Replacements in a nanobody against a hemerythrin-like protein

The target was the hemerythrin-like metal-binding protein from Halothece sp.

Target sequence: MELWQLECETGFDSIDEQHQYLFDVVNRLHDAMSQGEEKNIIQEILKEMIDYTVDHFADEEKLMLQYDYPNYKEHKEAHNHLTQQLHEISEKLSNGDSFVTMELSYFLTQWLTHTIKGQDQKMICFLQEKKVLDETTTSV

Starting nanobody sequence: DVQLQESGGGLVQAGGSLRLSCAASGSSFLILERGWWRQAPGKEREFVARIDLSLFTDLADSVKGRFTISIDSAENTLALQMNRLKPEDTAVYYCFAELMEEYWGQGTQVTVSS

Folding the sequences together gives this model.
């Protein structure tokens, strides 16, 4: 995971720490499923992931508003869609639906990788530029 | 395991519009990417458009500005809005979805007359 840390860093320490935590949670979930842990343990880890993701997206949205990100509405819509996917998975698991651990583990790994690298890149570039401009202006 | 069913194909005059739909069922809540490919007679299947988990879209150069891909989350359907259609757009259009494996619909015919 060290290569992902380097490629995923935003220069906002709180966001970078949250990304690292999300990778750690997904890895714990994968390990629990691979070891055949009980369904309730897997559900608890998934709930932890969902709750943290909601908070993470809220923090990103706060930064977008703080720096007047022009594509805020589109980015928030993507966050809502990604969150809805996790809620749907949690509901399926709770209802006792047939569960293929390999497919779910693969999905969550790809989901997280896409969340970190995908739609966030344009936002990250904008926030980094705005942060540099603000620091330069303030120091004058 | 995902099942895909296309609809909305048909005959349309050049310059016209058509909207394709693709309904997904089964393990559709685990789909990573959805999209459209097309195959004209005597040609290889070619990429048209795709949309990912974050709603990021990518379209083939030949259809940019004319086609739009979208997801209706309430109906769990993928759509392809095709505007300013040309005879060169005549093909069988296939819905695809990617999970661990690729899943394909049976295809829907689009015919653009001059």
């Amino acid at each position: 995971m060290e290569l992902w840390q380097l490629e995923c860093e935003t220069g906002f320490d709180s966001i970078d720490e949250q990304h690292q935590y999300l990778f750690d949670v997904v890895n714990r979930l994968h390990d629990a499923m691979s070891q055949g842990e009980e369904k309730n343990i897997i559900q608890e880890i998934l709930k932890e992931m969902i709750d943290y993701t909601v908070d993470h997206f809220a923090d990103e949205e706060k930064l977008m508003l703080q720096y007047d990100y022009p594509n805020y509405k589109e980015h928030k819509e993507a966050h809502n869609h990604l969150t809805q996917q996790l809620h749907e998975i949690s509901e399926k698991l709770s209802n006792g639906d047939s569960f293929v651990t390999m497919e779910l583990s693969y999905f969550l790994t790809q989901w997280l990788t896409h969340t970190i690298k995908g739609q966030d890149q344009k936002m990250i570039c904008f926030l980094q530029e705005k942060k540099v401009l603000d620091e330069t202006t303030t120091s004058v | 395991d995902v099942q895909l069913q296309e609809s909305g194909g048909g005959l349309v005059q050049a310059g016209g519009s058509l909207r394709l739909s693709c309904a997904a069922s089964g393990s559709s809540f685990l789909i990573l990417e959805r999209g459209w490919w097309r195959q004209a007679p005597g040609k290889e299947r070619e990429f048209v458009a795709r949309i990912d988990l974050s709603l990021f879209t990518d379209l083939a150069d030949s259809v940019k500005g004319r086609f739009t891909i979208s997801i209706d989350s309430a109906e769990n359907t993928l759509a392809l809005q095709m505007n300013r259609l040309k005879p060169e757009d005549t093909a069988v259009y296939y819905c695809f979805a990617e999970l661990m494996e690729e899943y394909w619909g049976q295809g829907t015919q689009v015919t653009v007359s001059s």

Every structure and every verdict on binding here came from a prediction, and none was measured.

The first round made the replacement Leu53→Asn in the binder's CDR2, and predicted affinity was about the same. Leucine had rested against the target's Phe107, Trp111 and His114. Asparagine kept the backbone hydrogen bond to target His81 but lay against Leu82 and Gln85, hydrogen bonding to the latter. The polar contact may have offset the lost aromatic packing. The starting design was retained.

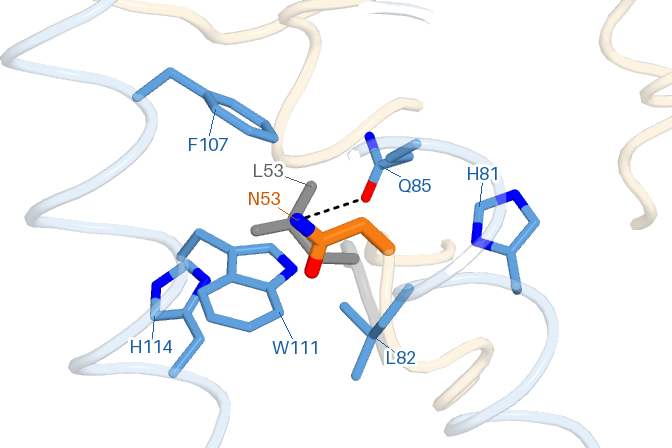
Leu53→Asn, with the old side chain gray, the new one orange, and target residues including His81, Gln85 and Phe107 blue. Here and below, any dashes link polar atoms that lie close in one sampled model; the text counts only contacts that most of the models share.

Next door, Asp52→Thr also left predicted binding essentially unchanged. Aspartate had touched the target's His114 and formed a hydrogen bond with it, whereas threonine made no consistent contact with the target. That bond therefore seemed to contribute little, and the replacement was not kept.

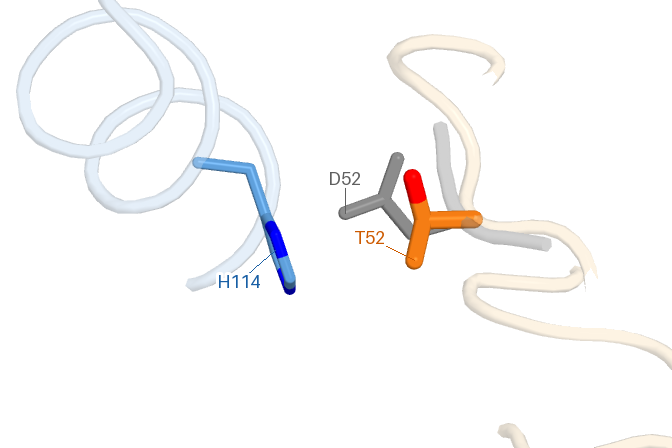
Asp52→Thr beside the target's His114.

Leu30→Ala, in CDR1, gave a poorer predicted binder than the starting design. Leucine had reached the target's Ile89, Glu103 and Phe107, while alanine met only Gln85 and Phe107. The neighboring binder Phe29 shifted from target Glu88 and Lys92 toward Glu103 and Leu104, and binder Leu53 lost contact with Phe107. Shortening the side chain probably left a hydrophobic gap that this rearrangement could not make good, so leucine stayed.

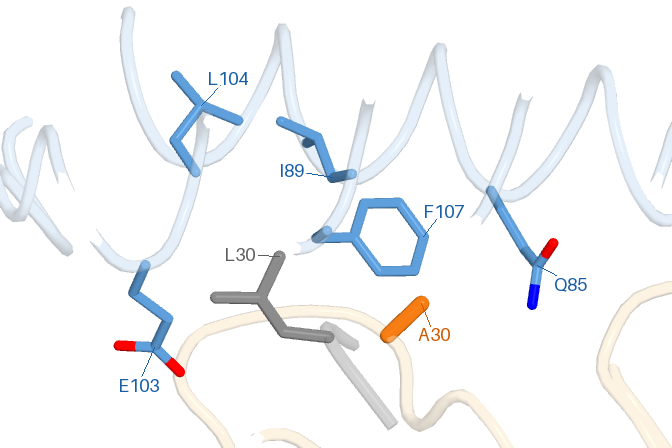
Leu30→Ala among the target's Gln85, Ile89, Glu103, Leu104 and Phe107.

With Phe29→Asp, also in CDR1, the design performed about as well in silico as the start. The ring had lain against the target's Glu88, Ile89 and Lys92. Aspartate formed a salt bridge with Lys92 but also sat near the negative charge of Glu88, while binder Leu30 gained contact with target Phe99. Gains and penalties plausibly cancelled, and the replacement was set aside.

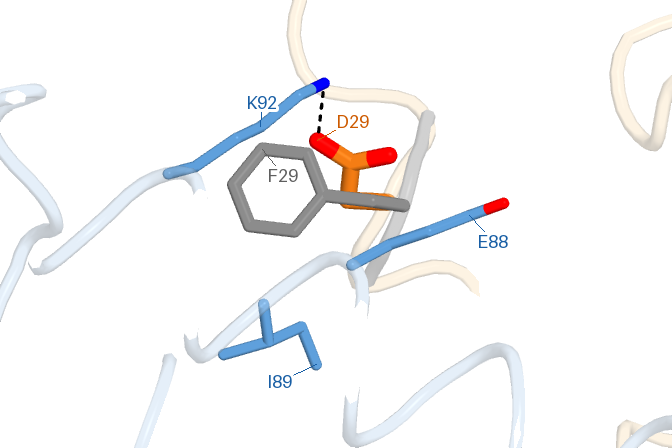
Phe29→Asp with the target's Glu88, Ile89 and Lys92.

Removing that side chain altogether, with Phe29→Gly, made no real difference to predicted affinity. Glycine only grazed the target's Lys92. However, binder Ser28 gained a backbone hydrogen bond to that lysine, and both Ser28 and Leu30 reached target Phe99. The neighbors apparently made up for whatever the ring had supplied. The start remained the best design so far.

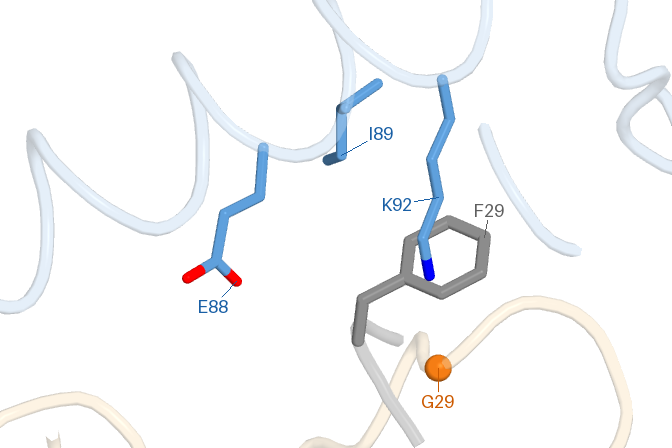
Phe29→Gly near the target's Glu88, Ile89 and Lys92.

The paired replacement Asp52→Asn/Leu99→Thr, in CDR2 and CDR3, outperformed the starting design in silico. Asparagine still lay against the target's His114, though without aspartate's hydrogen bond. Leucine had only brushed target Glu103 and Tyr106, and threonine brushed Tyr106 alone. These contacts did not explain the gain, and neither replacement was tested separately. Both were carried forward in the new best design so far.

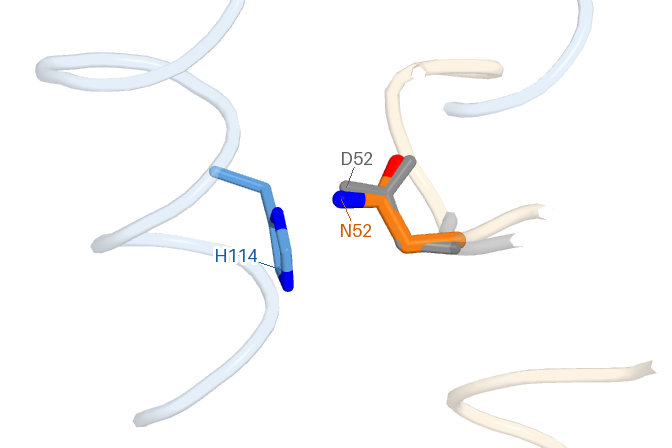
Asp52→Asn next to the target's His114.

On that background, Ser54→Phe in CDR2 was predicted to diminish binding sharply. Serine had formed a hydrogen bond to the backbone of the target's His114. Phenylalanine gave this up and pressed against target Ala78, Leu82 and His114, while binder Met100 lost contact with target Met102. A bulky ring may have been hard to accommodate between these helices, even with the added packing. Serine was kept.

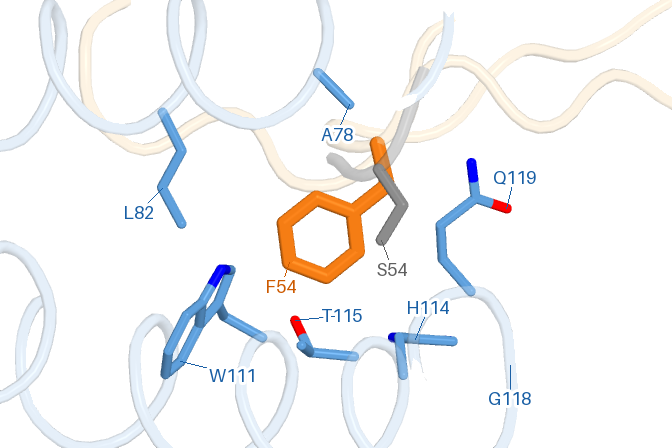
Ser54→Phe amid target residues including Ala78, Leu82 and His114.

Back in CDR1, Phe29→Thr raised predicted affinity above that of the best design so far. Threonine preserved the ring's contacts with the target's Glu88, Ile89, Lys92 and Phe99 and added a backbone hydrogen bond to Gln85. Binder Leu30 also gained contact with Phe99. A compact, branched side chain may have let the loop settle more closely against the helix. Thr29 joined Asn52 and Thr99 in the best design so far.

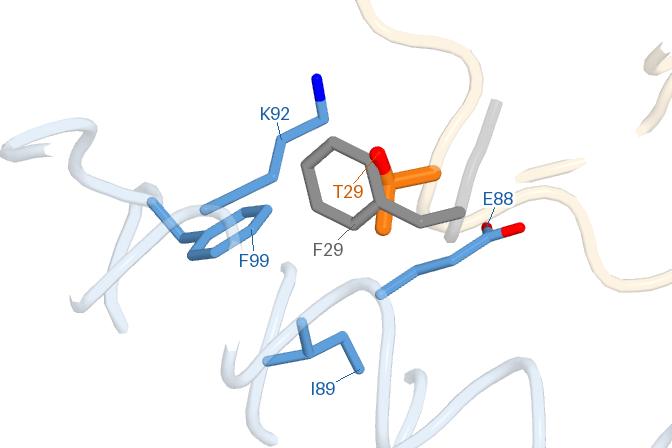
Phe29→Thr with the target's Glu88, Ile89, Lys92 and Phe99.

The following round combined Leu30→Val/Ser54→Phe, and the result was expected to be a much weaker binder. Leucine had nestled among the target's Ile89, Phe99, Glu103, Leu104 and Phe107, and Ser54 had made hydrogen bonds with target His114 and Gln119. The variant could not be placed reliably on the target, so its contacts were unknown. Phenylalanine had already been harmful alone, which left valine's share uncertain. Both were dropped.

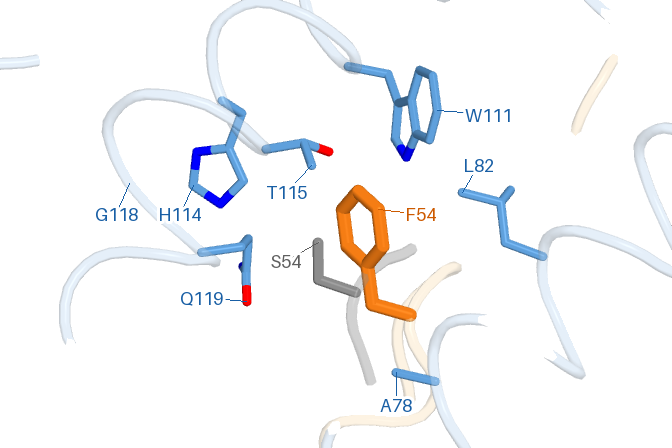
Ser54→Phe with target residues including Ala78, Leu82, His114 and Gln119.

Ser54→Ala likewise gave far lower predicted affinity than the best design so far. It removed the hydroxyl that had bonded to the backbone of the target's His114, and no dependable binding arrangement emerged. Since alanine added no bulk, the result suggested that this version of the binder relied on serine's hydrogen bond. The replacement was rejected.

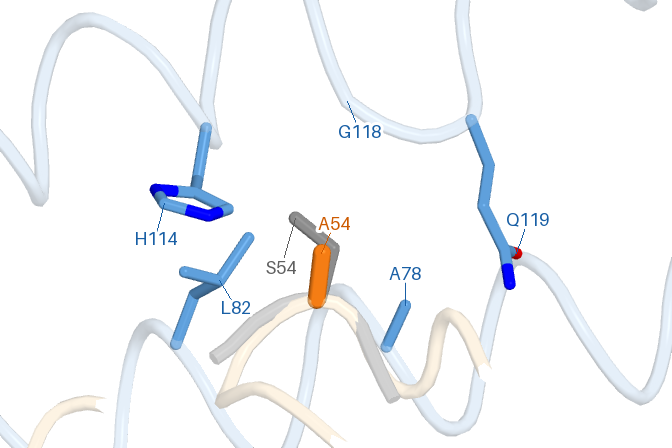
Ser54→Ala laid onto the earlier design's pose, with the target's Ala78, Leu82, His114, Gly118 and Gln119.

Leu32→Val, in CDR1, produced a comparable predicted binder. Valine touched the same target residues as leucine, namely Tyr106, Phe107 and Gln110, and binder Leu53 picked up a contact with Gln110. This largely aromatic patch seemed to accept a shorter hydrophobic side chain. With no clear gain, leucine remained.

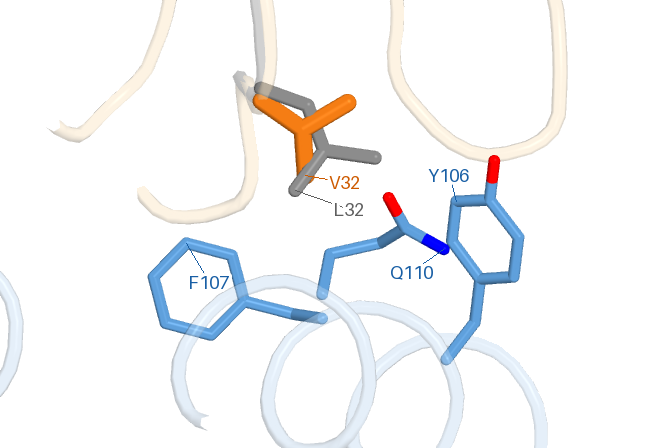
Leu32→Val against the target's Tyr106, Phe107 and Gln110.

Thr29→Trp underperformed the best design so far in silico. Tryptophan still met the target's Glu88, Ile89, Lys92 and Phe99, but the backbone hydrogen bond to Gln85 disappeared. Binder Leu30 also lost target Ile89, and binder Leu53 lost Gln85. The large ring probably held the surrounding residues away from the helix, and threonine was retained.

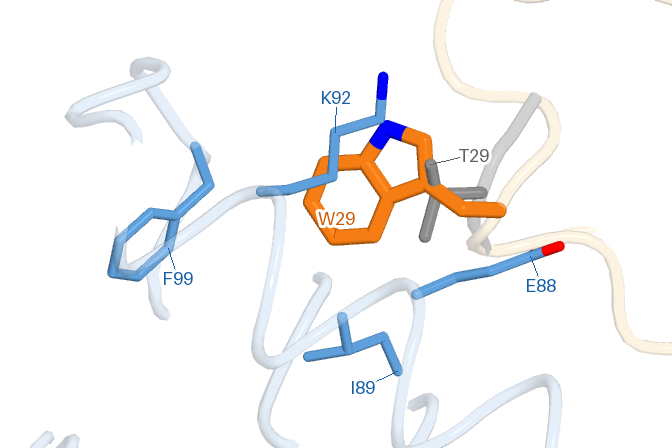
Thr29→Trp beside the target's Glu88, Ile89, Lys92 and Phe99.

In CDR3, Thr99→Trp made a far poorer predicted binder. Threonine had hardly reached the target's Tyr106, whereas tryptophan lay against Glu103, Tyr106 and Phe107 and hydrogen bonded to Glu103. Meanwhile, binder Thr29 lost its contacts with target Glu88, Ile89 and Phe99. The ring seemed to win its local contacts by displacing CDR1, a reason to judge a replacement across the whole interface. It was discarded.

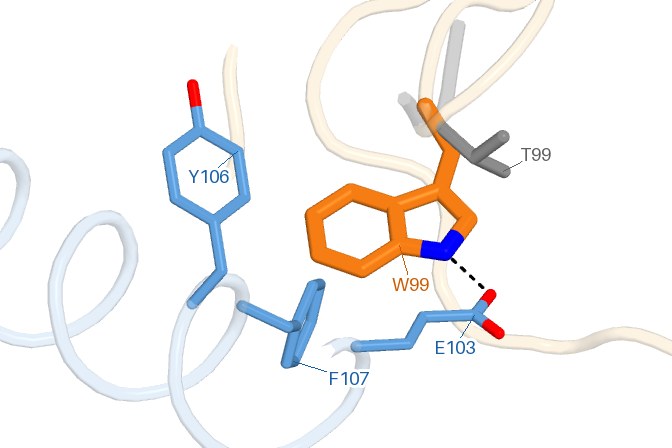
Thr99→Trp with the target's Glu103, Tyr106 and Phe107.

Predicted affinity fell steeply with Leu32→Lys. Leucine had covered the target's Tyr106, Phe107 and Gln110, but the lysine variant yielded no trustworthy model of the complex. A likely reason was the cost of burying a charge against a patch with no acidic residue among those partners. That would also fit the tolerance for uncharged valine. Leucine stayed in place.

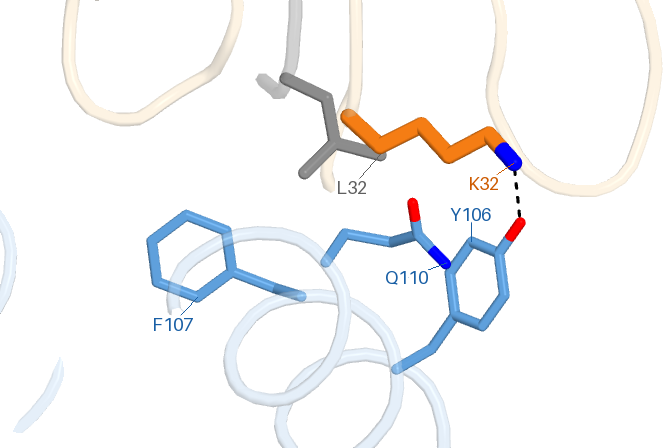
Leu32→Lys near the target's Tyr106, Phe107 and Gln110.

Thr29→Val roughly matched the best design so far in silico. Valine reproduced threonine's contacts with the target's Glu88, Ile89, Lys92 and Phe99, along with the backbone hydrogen bond to Gln85. The two residues share a branched shape, but valine lacks the hydroxyl, so shape appeared to matter more than polarity here. Threonine was kept.

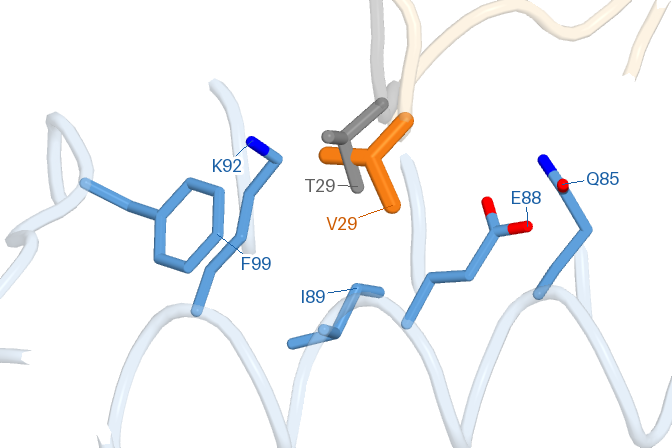
Thr29→Val with the target's Gln85, Glu88, Ile89, Lys92 and Phe99.

Leu53→Asn was then tried again, now alongside Thr29, Asn52 and Thr99, and it was predicted to boost binding. As before, asparagine left the target's Phe107 and Trp111, lay against Leu82 and Gln85, bonded to Gln85 and kept the backbone bond to His81. This time it also hydrogen bonded to His114. Binder Ile31 gained a backbone bond to target Gln85, binder Leu32 reached His114, and binder Ser54 reached Leu82. This richer network may explain why a once neutral replacement helped in a new setting. Asn53 became part of the best design so far.

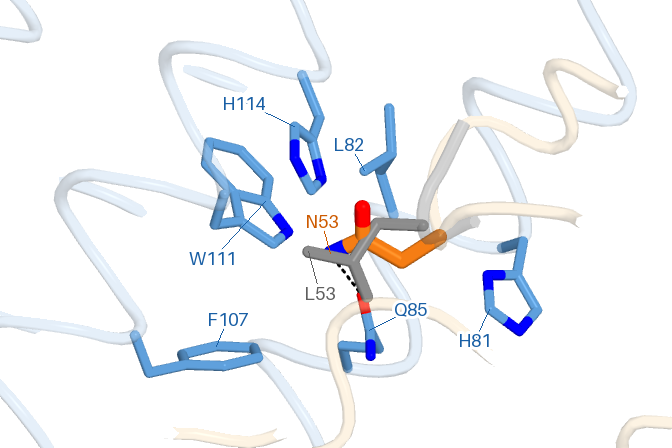
Leu53→Asn among the target's His81, Leu82, Gln85, Phe107, Trp111 and His114.

From there, Leu32→Val/Ser54→Ala left predicted affinity about level. Valine kept the target's Phe107 and Gln110 but lost Tyr106 and His114, while binder Glu98 gained a hydrogen bond to Tyr106. Alanine stayed against target Leu82 and His114 without serine's hydrogen bond. Alanine had been very costly earlier, so perhaps the bonds from Asn53 now steadied the loop, although the accompanying valine prevented a clean comparison. Neither replacement was adopted.

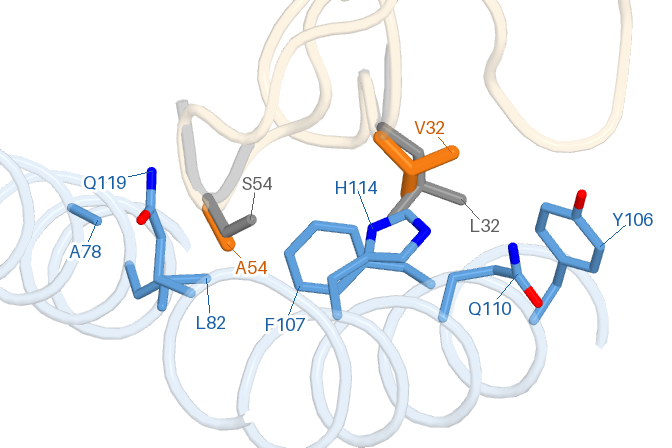
Leu32→Val/Ser54→Ala with target residues including Leu82, Tyr106, Phe107, Gln110 and His114.

With Ser54→Pro, the design was expected to be a far weaker binder. Serine had touched the target's Leu82 and His114 and bonded to the latter's backbone, and the proline variant had no convincing placement on the target. Because alanine had just been tolerated, the missing hydroxyl seemed an insufficient explanation. Proline's ring restricts the backbone and removes its amide hydrogen, which may have distorted CDR2. Serine was retained.

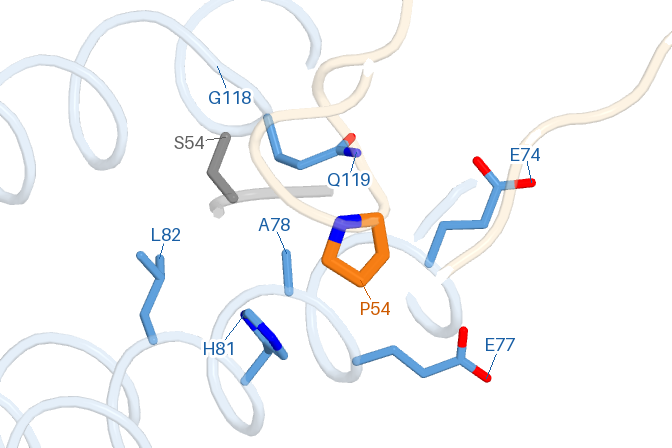
Ser54→Pro laid onto the earlier design's pose, with target residues including Glu77, Ala78, His81 and Leu82.

The best design overall carried Phe29→Thr/Asp52→Asn/Leu53→Asn/Leu99→Thr. It was a far better predicted binder than the start, and its interface was modelled with confidence.

Final nanobody sequence: DVQLQESGGGLVQAGGSLRLSCAASGSSTLILERGWWRQAPGKEREFVARINNSLFTDLADSVKGRFTISIDSAENTLALQMNRLKPEDTAVYYCFAETMEEYWGQGTQVTVSS

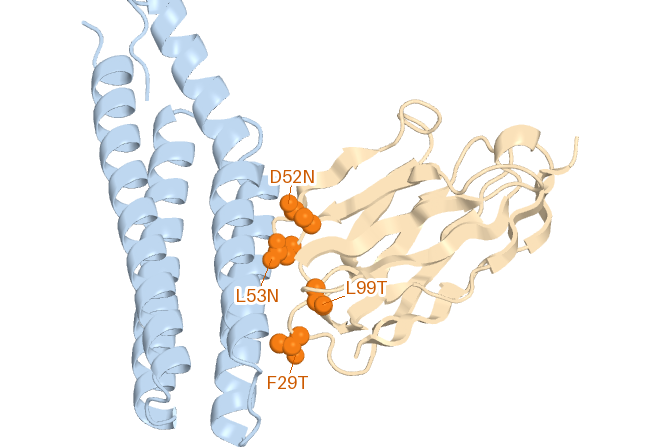
The whole final complex, with the target pale blue, the binder pale orange, and the side chains that differ from the start as orange spheres.

Taken together, the predictions favored a binder that met this target's helices with hydrophobic side chains from CDR1 and hydrogen bonds from CDR2. Binder Leu30 filled the patch around target Ile89, Phe99, Leu104 and Phe107, and position 32 suited leucine or valine against target Phe107 and Gln110. Position 29 did best with a compact, branched threonine or valine, although Thr29 touched only target Lys92 in the final model. Once the other replacements were present, position 53 favored asparagine, bonded to target His81, Gln85 and His114, and serine was the most dependable choice at position 54. Asn52 and Thr99 were supported only as a pair. The binder's Ile31, Leu55, Phe56, Ser73 and Met100 also contacted the target but were never varied.

The predictions argued against trimming binder position 30 to alanine, placing lysine at 32, putting tryptophan at 29 or 99, and using phenylalanine or proline at 54. Alanine at 54 was tolerated only in the company of Asn53 and Val32, so the predicted value of a side chain depended on its binder neighbors as well as on the target surface it faced.